# Reshaping a nanobody against a bacterial response regulator

The target was a bacterial response regulator: MRVFIVEDSEVVRERLITMLSEIKGVEIVGEAENTVEAIKAIREQRPIVVILDLRLTAGNGIEVLKGLRQEQIPAMVIVLTNYPYPQYRKRCMDLGADYFFDKSTGFEKVSQVLKQLIRNS

The starting nanobody, numbered sequentially along its chain, was: QVQLQESGGGLVQAGGSLRLSCAASGNTSSIRRMGWYRQAPGKEREFVAAIFKSGYTLYADSVKGRFTISRDNAKNTVYLQMNSLKPEDTAVYYCASNLTEYWGQGTQVTVSS

Computed backbone of the complex, before any changes:
């Protein structure tokens, strides 16, 4: 299970990496902190799953999602955000996100989704 | 849990058309996207097309313009209309829900030259 992380917080990124490293069958194929780098790297690395923060230093996660889908990239997009407002959830889901999680509870939910995908693949 | 049943595969000459169907049953309210993947002998499974609950569609570059994915919500069924078929399209076609959470058993498509 090839996973890509789009997150500009080092603390959150390290926590995600630690959690994902404990899941058998997960490979972290790359990371990005901004919109332009994320789209370029995801195109090149072709991950199965993208974990996406909506708030980025240079750009926003919604633009990453839009760019990926405009390029017909089929990766699963799991939005993980500190801003789980209904209007953002609706917009992300309409743009082709697969999941939308609040960071406060979302790390375990990400883990559960990945384990289910590995079990069923 | 979700069960997926593909149908519509078969043998067709190059340039021909087929329509695949994937009927979903079980916990269908949990489905956020439906998709098609294919696997040729000795090759890795590859993405073909997907349709999201919102109606957004995705296509692999190799099938764009020739294949059309559509959905009948009343029947919980997704279709793949395959036109202008080529020998390179020969594969087992798998229906999947929510990327790879659930798979059908596959249906064979063989395109003869």
């Amino acid at each position: 299970m090839r996973v890509f992380i789009v997150e500009d917080s080092e603390v959150v990124r390290e926590r995600l990496i630690t959690m994902l490293s404990e899941i058998k069958g997960v490979e972290i194929v790359g990371e990005a902190e901004n919109t332009v780098e994320a789209i370029k790297a995801i195109r090149e690395q072709r991950p199965i799953v993208v974990i996406l923060d909506l708030r980025l230093t240079a750009g926003n996660g919604i633009e990453v999602l839009k760019g990926l889908r405009q390029e017909q990239i089929p990766a699963m997009v799991i939005v993980l955000t500190n801003y789980p407002y209904p209007q953002y959830r609706k917009r992300c889901m309409d743009l082709g996100a697969d999941y939308f999680f609040d960071k406060s509870t979302g790390f375990e939910k990400v883990s559960q989704v990945l384990k289910q995908l590995i079990r069923n693949s | 849990q979700v069960q997926l049943q593909e149908s519509g595969g078969g043998l067709v000459q190059a340039g021909g058309s087929l329509r695949l169907s994937c009927a979903a049953s079980g916990n269908t309210s949990s489905i956020r996207r439906m998709g098609w993947y294919r696997q040729a002998p000795g090759k890795e499974r590859e993405f073909v097309a997907a349709i999201f609950k919102s109606g957004y569609t995705l296509y692999a570059d190799s099938v764009k313009g020739r294949f059309t994915i559509s959905r009948d919500n009343a029947k919980n069924t997704v279709y793949l209309q395959m036109n202008s078929l080529k020998p390179e399209d020969t594969a087992v076609y798998y229906c999947a829900s929510n990327l790879t959470e659930y798979w059908g058993q596959g249906t064979q498509v063989t395109v003869s030259s």

Every structure and binding outcome here was computed, and none was measured.

## Round 1

The starting design, the first template, received Ser54→Tyr, Tyr56→Trp and Tyr59→Asn in its CDR2 loop. Ser54 and Tyr56 had hydrogen-bonded to the target backbone at Asp94 and Arg69 respectively, and Tyr59's backbone to target Gln72. By the model's reckoning, the variant was a far weaker binder. It found no reliable pose, perhaps because larger rings crowded the target backbone.

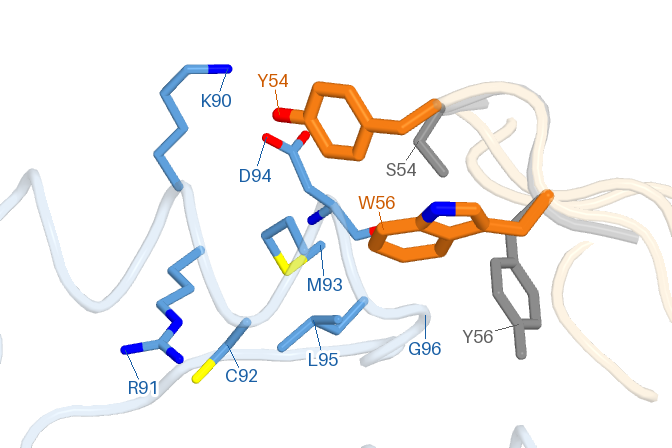
Ser54→Tyr and Tyr56→Trp overlaid on the template's pose near target Asp94 and Gly96, with old side chains gray, new ones orange and target residues blue. These views use one predicted model apiece and draw its polar contacts as dashes; a bond that most other predictions lack is treated as absent in the text.

## Round 2

Phe52→His replaced a CDR2 ring that lay against target Gly96. According to the prediction, it made the binder much worse at holding the target. Its placement became uncertain; the more polar histidine may have suited the flat surface at glycine poorly.

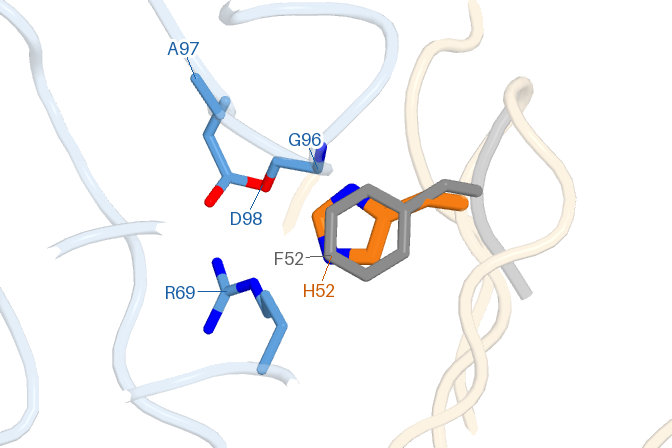
Phe52→His beside target Arg69, Gly96 and Asp98.

## Round 3

Leu58→Glu in CDR2 came with Thr100→Ser and Tyr102→Met in CDR3. Leu58 had rested on target Arg69, Gln72 and Pro74, while the others grazed the region around target Asn120. Relative to the template, the set seemed in the model to strongly disfavor complex formation. No dependable pose emerged, possibly because a charge had entered a packed site.

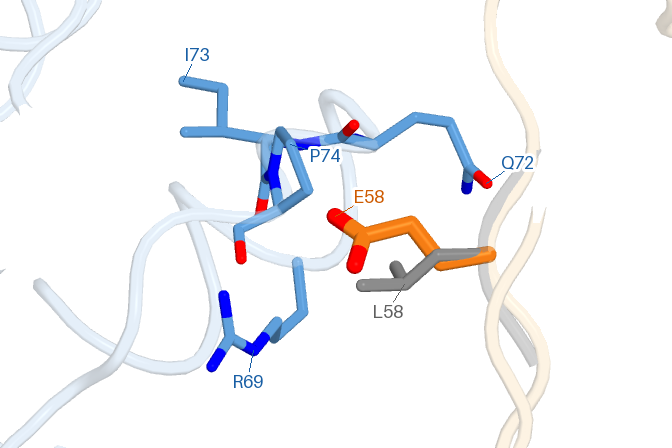
Leu58→Glu overlaid on the template's pose near target Arg69, Gln72 and Pro74.

## Round 4

Tyr56→Gln removed the CDR2 ring that leaned on target Arg69 and hydrogen-bonded to its backbone. The replacement merited a look, because it improved predicted binding, and the variant became the template. Gln56 kept the packing without that bond. Binder Arg32 gained contact with target Met93, and binder Trp103 bonded to target Asn120's backbone, suggesting that a slimmer side chain let the nanobody settle differently.

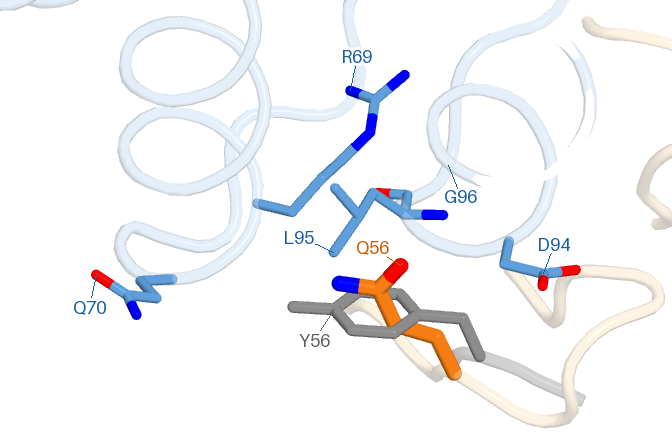
Tyr56→Gln beside target Arg69, Leu95 and Gly96.

## Round 5

Leu99→Phe enlarged a CDR3 residue that touched target Met76. Had it gone ahead, the template would have been by far the better predicted binder. Without a trustworthy pose, contacts could not explain why.

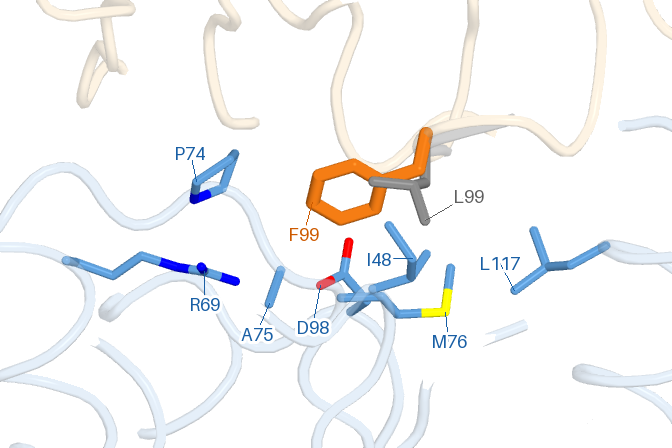
Leu99→Phe overlaid on the template's pose near target Ile48, Met76 and Leu117.

## Round 6

Arg32→Asn in CDR1 joined Gln56→Tyr and Leu99→Phe. Arg32 had touched target Met93 and hydrogen-bonded to target Tyr99 and Asp98's backbone; binder Gln56 and Leu99 had met target Arg69 and Met76 respectively. The expected effect on affinity was severely detrimental. The pose was unresolved, but the set undid the gain of round 4 and repeated the replacement of round 5, so Asn32 was not necessarily responsible.

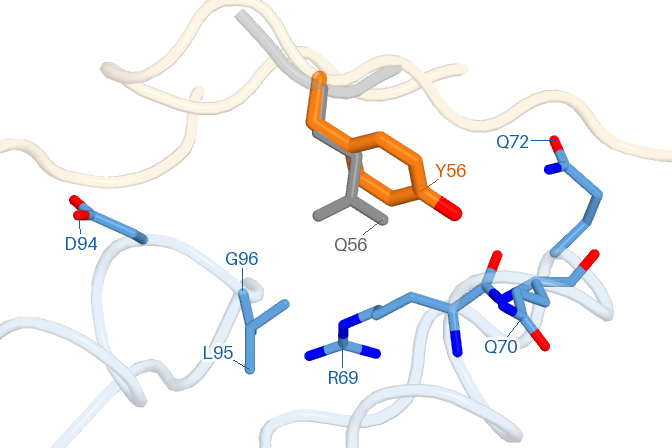
Gln56→Tyr overlaid on the template's pose near target Arg69, Gln72 and Gly96.

## Round 7

Arg33→Asn in CDR1 accompanied Asn98→Ser and Glu101→Arg in CDR3. Arg33 had formed a salt bridge with target Asp98 and bonded to the target backbone at Pro74 and Ala75. Binder Asn98 had made little contact, whereas Glu101 had engaged target Tyr99, Gln116, Leu117 and Asn120. By the model's reckoning, this variant bound far more weakly. It had no convincing pose, plausibly for want of the salt bridge.

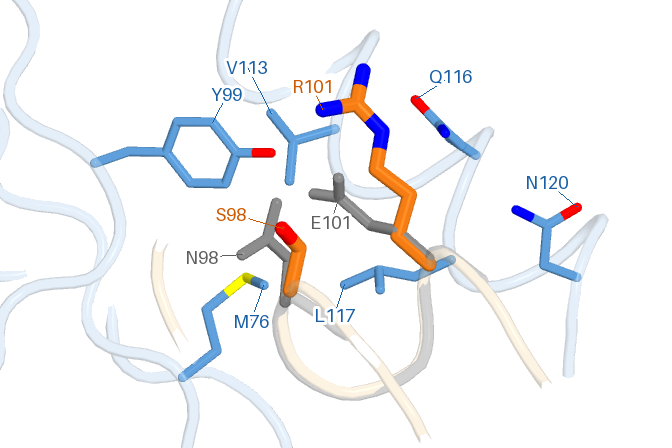
Glu101→Arg and Asn98→Ser overlaid on the template's pose near target Met76, Tyr99 and Leu117.

## Round 8

Glu101→Leu alone removed the carboxylate that hydrogen-bonded to target Tyr99. According to the prediction, the binder became much worse at holding the target. It could not be placed reliably; leucine may have surrendered that bond without adding enough packing in these surroundings.

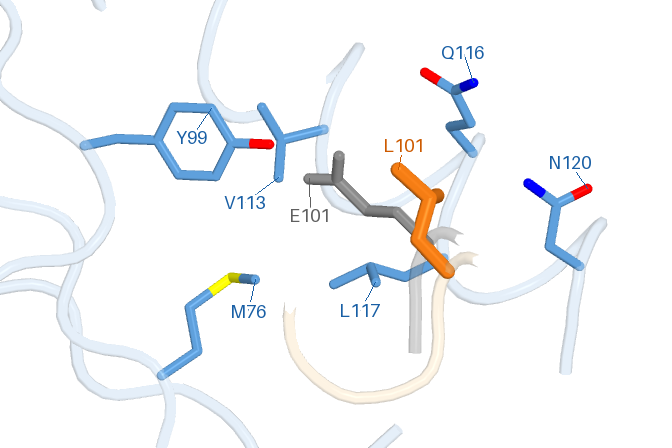
Glu101→Leu beside target Tyr99, Gln116 and Leu117.

## Round 9

Arg33→Ser, Phe52→Met and Leu99→Arg altered the partners of target Asp98, Gly96 and Met76 respectively. Relative to the template, they seemed to disfavor modelled complex formation heavily. No credible pose remained. Losing the salt bridge and putting a charge beside methionine were both plausible causes.

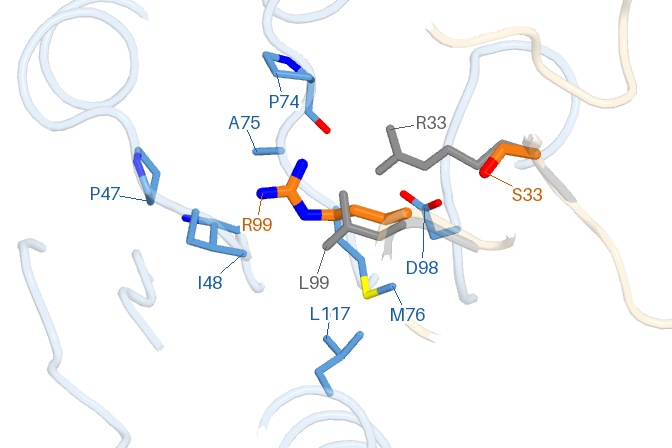
Leu99→Arg and Arg33→Ser overlaid on the template's pose near target Ile48, Met76 and Asp98.

## Round 10

Phe52→Trp enlarged the ring lying against target Arg69 and Gly96. It merited a look, because it impaired predicted binding despite new hydrogen bonds to target Asp98 and Gly96's backbone. Binder Arg33 and Ser54 lost their bonds to the target backbone at Ala75 and Asp94, so the bigger ring probably gained its contacts at its neighbors' expense.

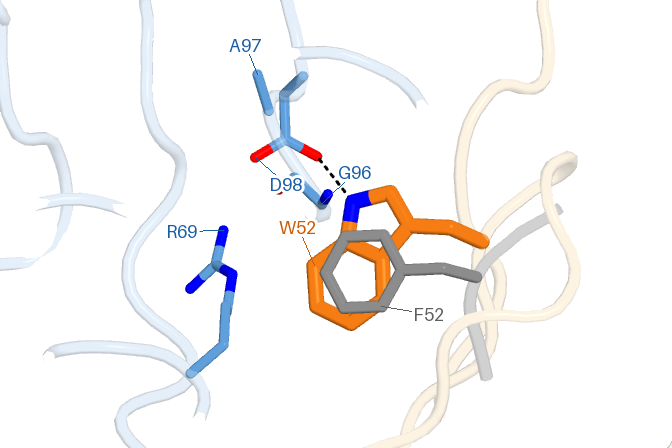
Phe52→Trp beside target Arg69, Gly96 and Asp98.

## Round 11

Ser54→Ile replaced the small residue that touched target Asp94 and hydrogen-bonded to its backbone. Had it been adopted, the template would have been much the better binder in the model. Ile54 still touched Asp94 but lost the bond, and new packing between binder Leu99 and target Ile48 did not compensate. Serine's hydroxyl or small size probably mattered.

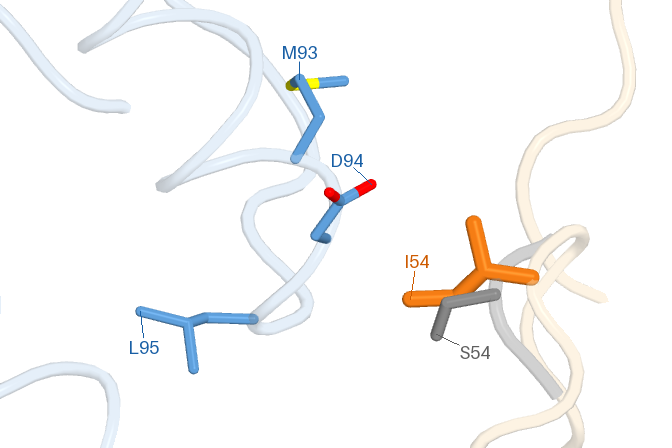
Ser54→Ile beside target Met93, Asp94 and Leu95.

## Round 12

Arg32→Asn alone shortened the side chain spanning target Met93, Asp98 and Tyr99. No appreciable effect on affinity was expected, and the template stayed. Asn32 touched target Met93 and hydrogen-bonded to the backbone there and at Ala97, apparently an even trade.

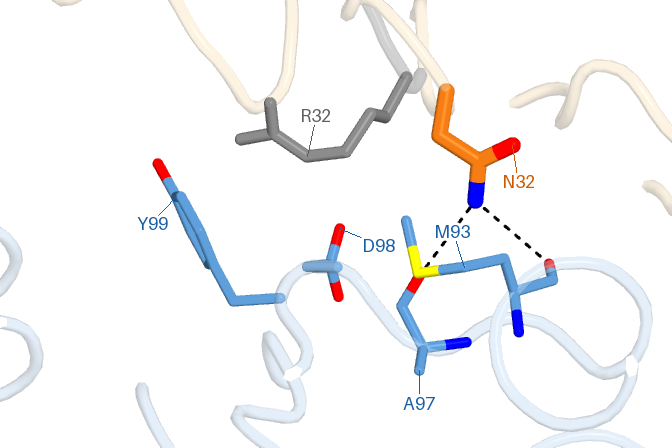
Arg32→Asn beside target Met93, Ala97, Asp98 and Tyr99.

## Round 13

Arg32→Asn, Leu99→Phe and Glu101→Leu were combined. Binder Arg32 and Glu101 had both hydrogen-bonded to target Tyr99, while binder Leu99 had touched target Met76. By the model's reckoning, the variant was a far stronger binder, and it became the template.

Phe99 nestled among target Ile48, Ala75, Met76 and Leu117, a hydrophobic patch well suited to an aromatic ring. Leu101 lay against target Gln116 and Leu117, its backbone still bonded to Asn120, and Asn32 bonded to target Ala97's backbone. Singly, these replacements had been neutral or very damaging, so their effects evidently depended on one another. Perhaps releasing the bonds to target Tyr99 let CDR3 seat the ring.

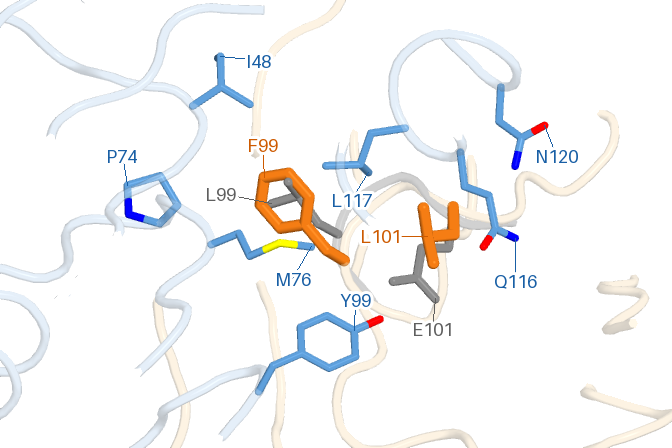
Glu101→Leu and Leu99→Phe beside target Ile48, Met76, Gln116 and Leu117.

## Round 14

Arg33→Ser, Thr57→Ile and Phe99→Leu changed the salt bridge to target Asp98, a CDR2 residue skimming target Gln72, and the ring in the hydrophobic patch. According to the prediction, they left the binder far worse at holding the target. No reliable pose was found, possibly because charged and hydrophobic anchors weakened together.

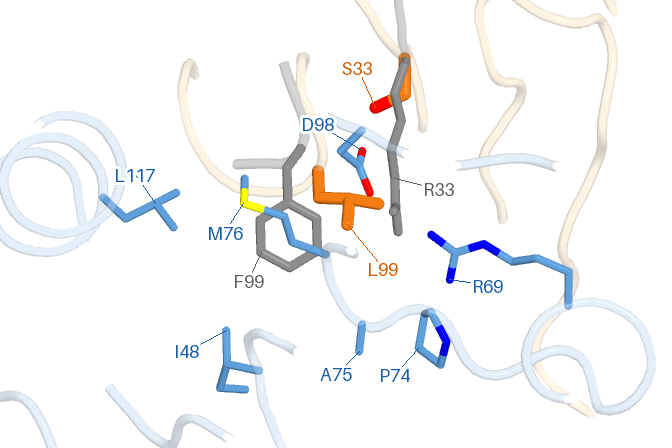
Phe99→Leu and Arg33→Ser overlaid on the template's pose near target Ile48, Met76 and Asp98.

## Round 15

Arg33→Ala, Leu58→Asp and Tyr59→Leu changed the partner of target Asp98 and the CDR2 stretch meeting target Arg69 and Gln72. Relative to the template, predicted complex formation seemed strongly disfavored. The pose was uncertain, but alanine could not have kept the salt bridge, and aspartate probably packed less well than leucine.

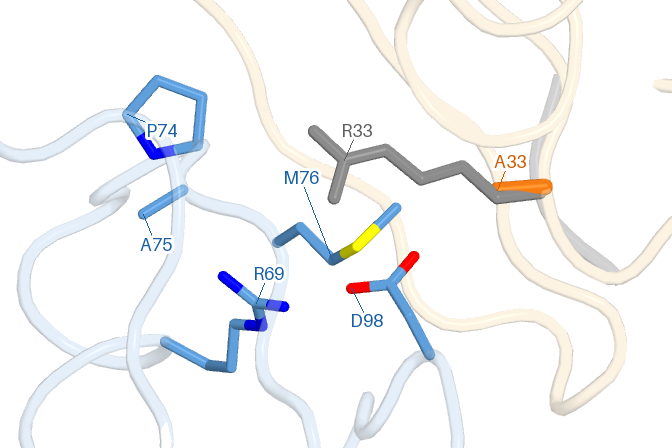
Arg33→Ala overlaid on the template's pose near target Arg69, Pro74 and Asp98.

## Round 16

Phe99→Ile put a branched side chain in place of the ring contacting target Ile48, Ala75, Met76 and Leu117. It deserved attention, because it impaired computed binding although it remained hydrophobic. Ile99 only brushed the target, and binder Leu101 lost its packing against target Gln116 and its bond to Asn120. The patch apparently required reach and shape as well as hydrophobicity.

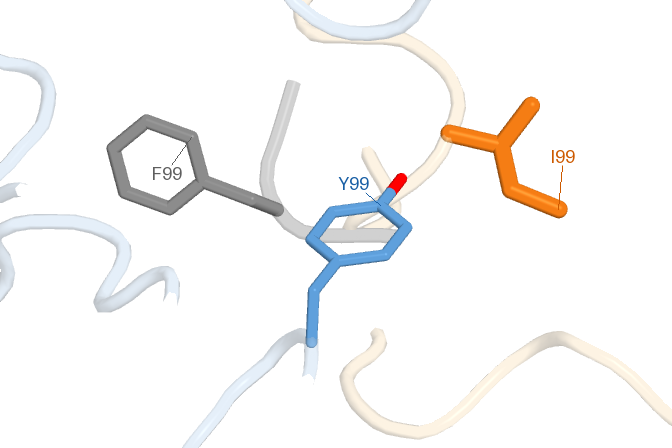
Phe99→Ile near target Tyr99, with the template overlaid on the new pose.

## Round 17

Asn32→Tyr, Thr57→Leu and Leu101→Met came together. Asn32 had bonded to target Ala97's backbone, Thr57 had grazed target Gln72, and Leu101 had covered target Gln116 and Leu117. The expected effect on affinity was sharply detrimental. With no dependable pose, the cause stayed open, though tyrosine's bulk was a candidate.

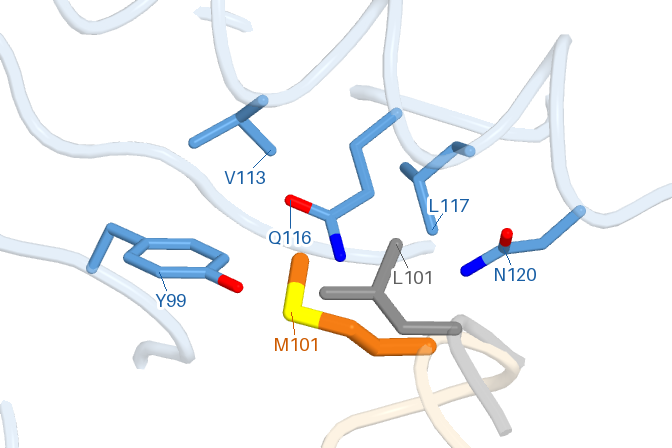
Leu101→Met beside target Gln116, Leu117 and Asn120.

## Round 18

Phe52→Leu removed the aromatic face over target Gly96. By the model's reckoning, the variant was a weaker binder. Leu52 touched target Arg69 and Gly96, but binder Asn32, Ser54 and Gln56 lost hydrogen bonds to the target backbone, while Arg33 and Thr57 gained bonds. Phenylalanine's flat ring may have positioned its neighbors better.

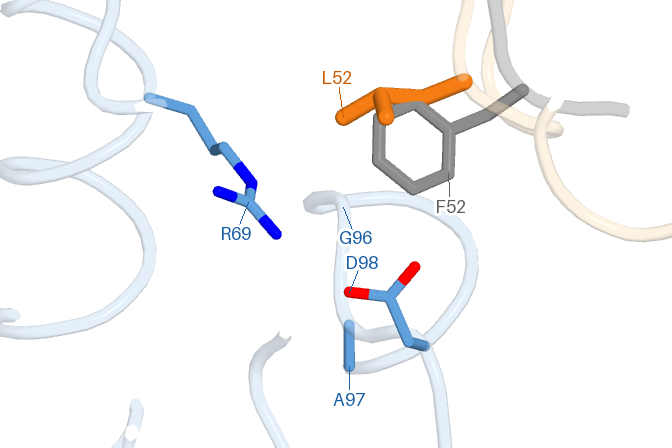
Phe52→Leu beside target Arg69, Gly96 and Ala97.

## Round 19

Leu101→Ile moved the branch point of the side chain resting on target Gln116 and Leu117. According to the prediction, the binder was about as good at holding the target, and the template stayed. Ile101 kept the same contacts, suggesting some tolerance of shape here.

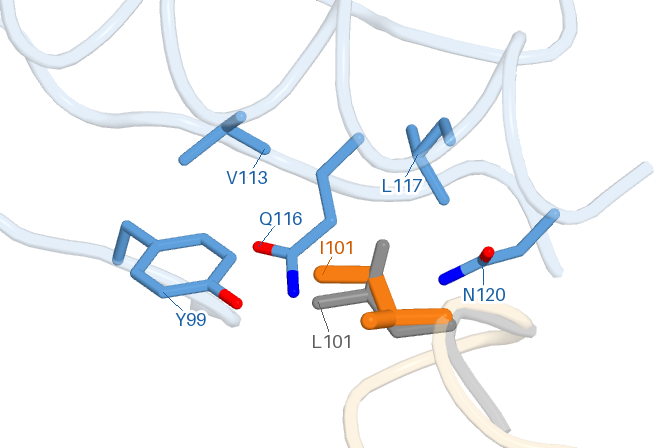
Leu101→Ile beside target Gln116, Leu117 and Asn120.

## What the target wants

The best design came from round 13 and carried Arg32→Asn, Tyr56→Gln, Leu99→Phe and Glu101→Leu. Its interface was modelled with confidence, and its predicted binding far surpassed the starting design's.

Its sequence was: QVQLQESGGGLVQAGGSLRLSCAASGNTSSINRMGWYRQAPGKEREFVAAIFKSGQTLYADSVKGRFTISRDNAKNTVYLQMNSLKPEDTAVYYCASNFTLYWGQGTQVTVSS

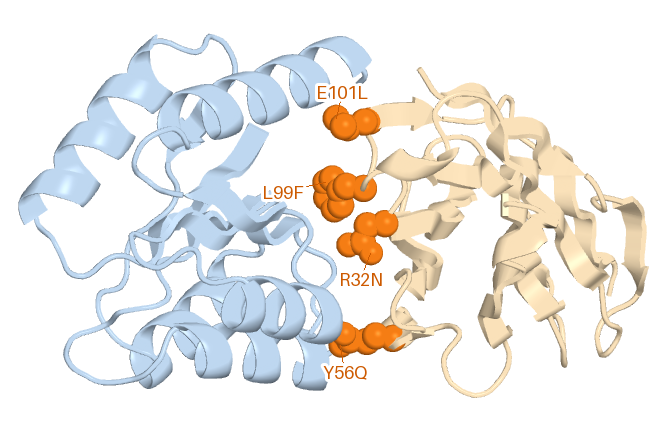
The final complex, with the target pale blue, the binder pale orange and side chains that differ from the start as orange spheres.

In CDR3, the predictions favored phenylalanine at binder position 99, filling the patch around target Ile48, Met76 and Leu117, with leucine or isoleucine at 101 against the helix bearing target Gln116. Phe99 and Leu101 paid off together, alongside Asn32, whereas either alone was strongly disfavored.

In CDR2, they favored phenylalanine at 52 over target Gly96, and modest polar side chains, Ser54 and Gln56, able to hydrogen-bond to the target backbone. Binder Arg33, paired with target Asp98, and the nonpolar Leu58 also looked worth keeping, although neither was replaced in isolation.

The predictions argued against histidine, tryptophan or leucine at binder position 52, isoleucine at 54 or 99, and, less certainly, large rings at 56, acids at 58 or any loss of the salt bridge at 33.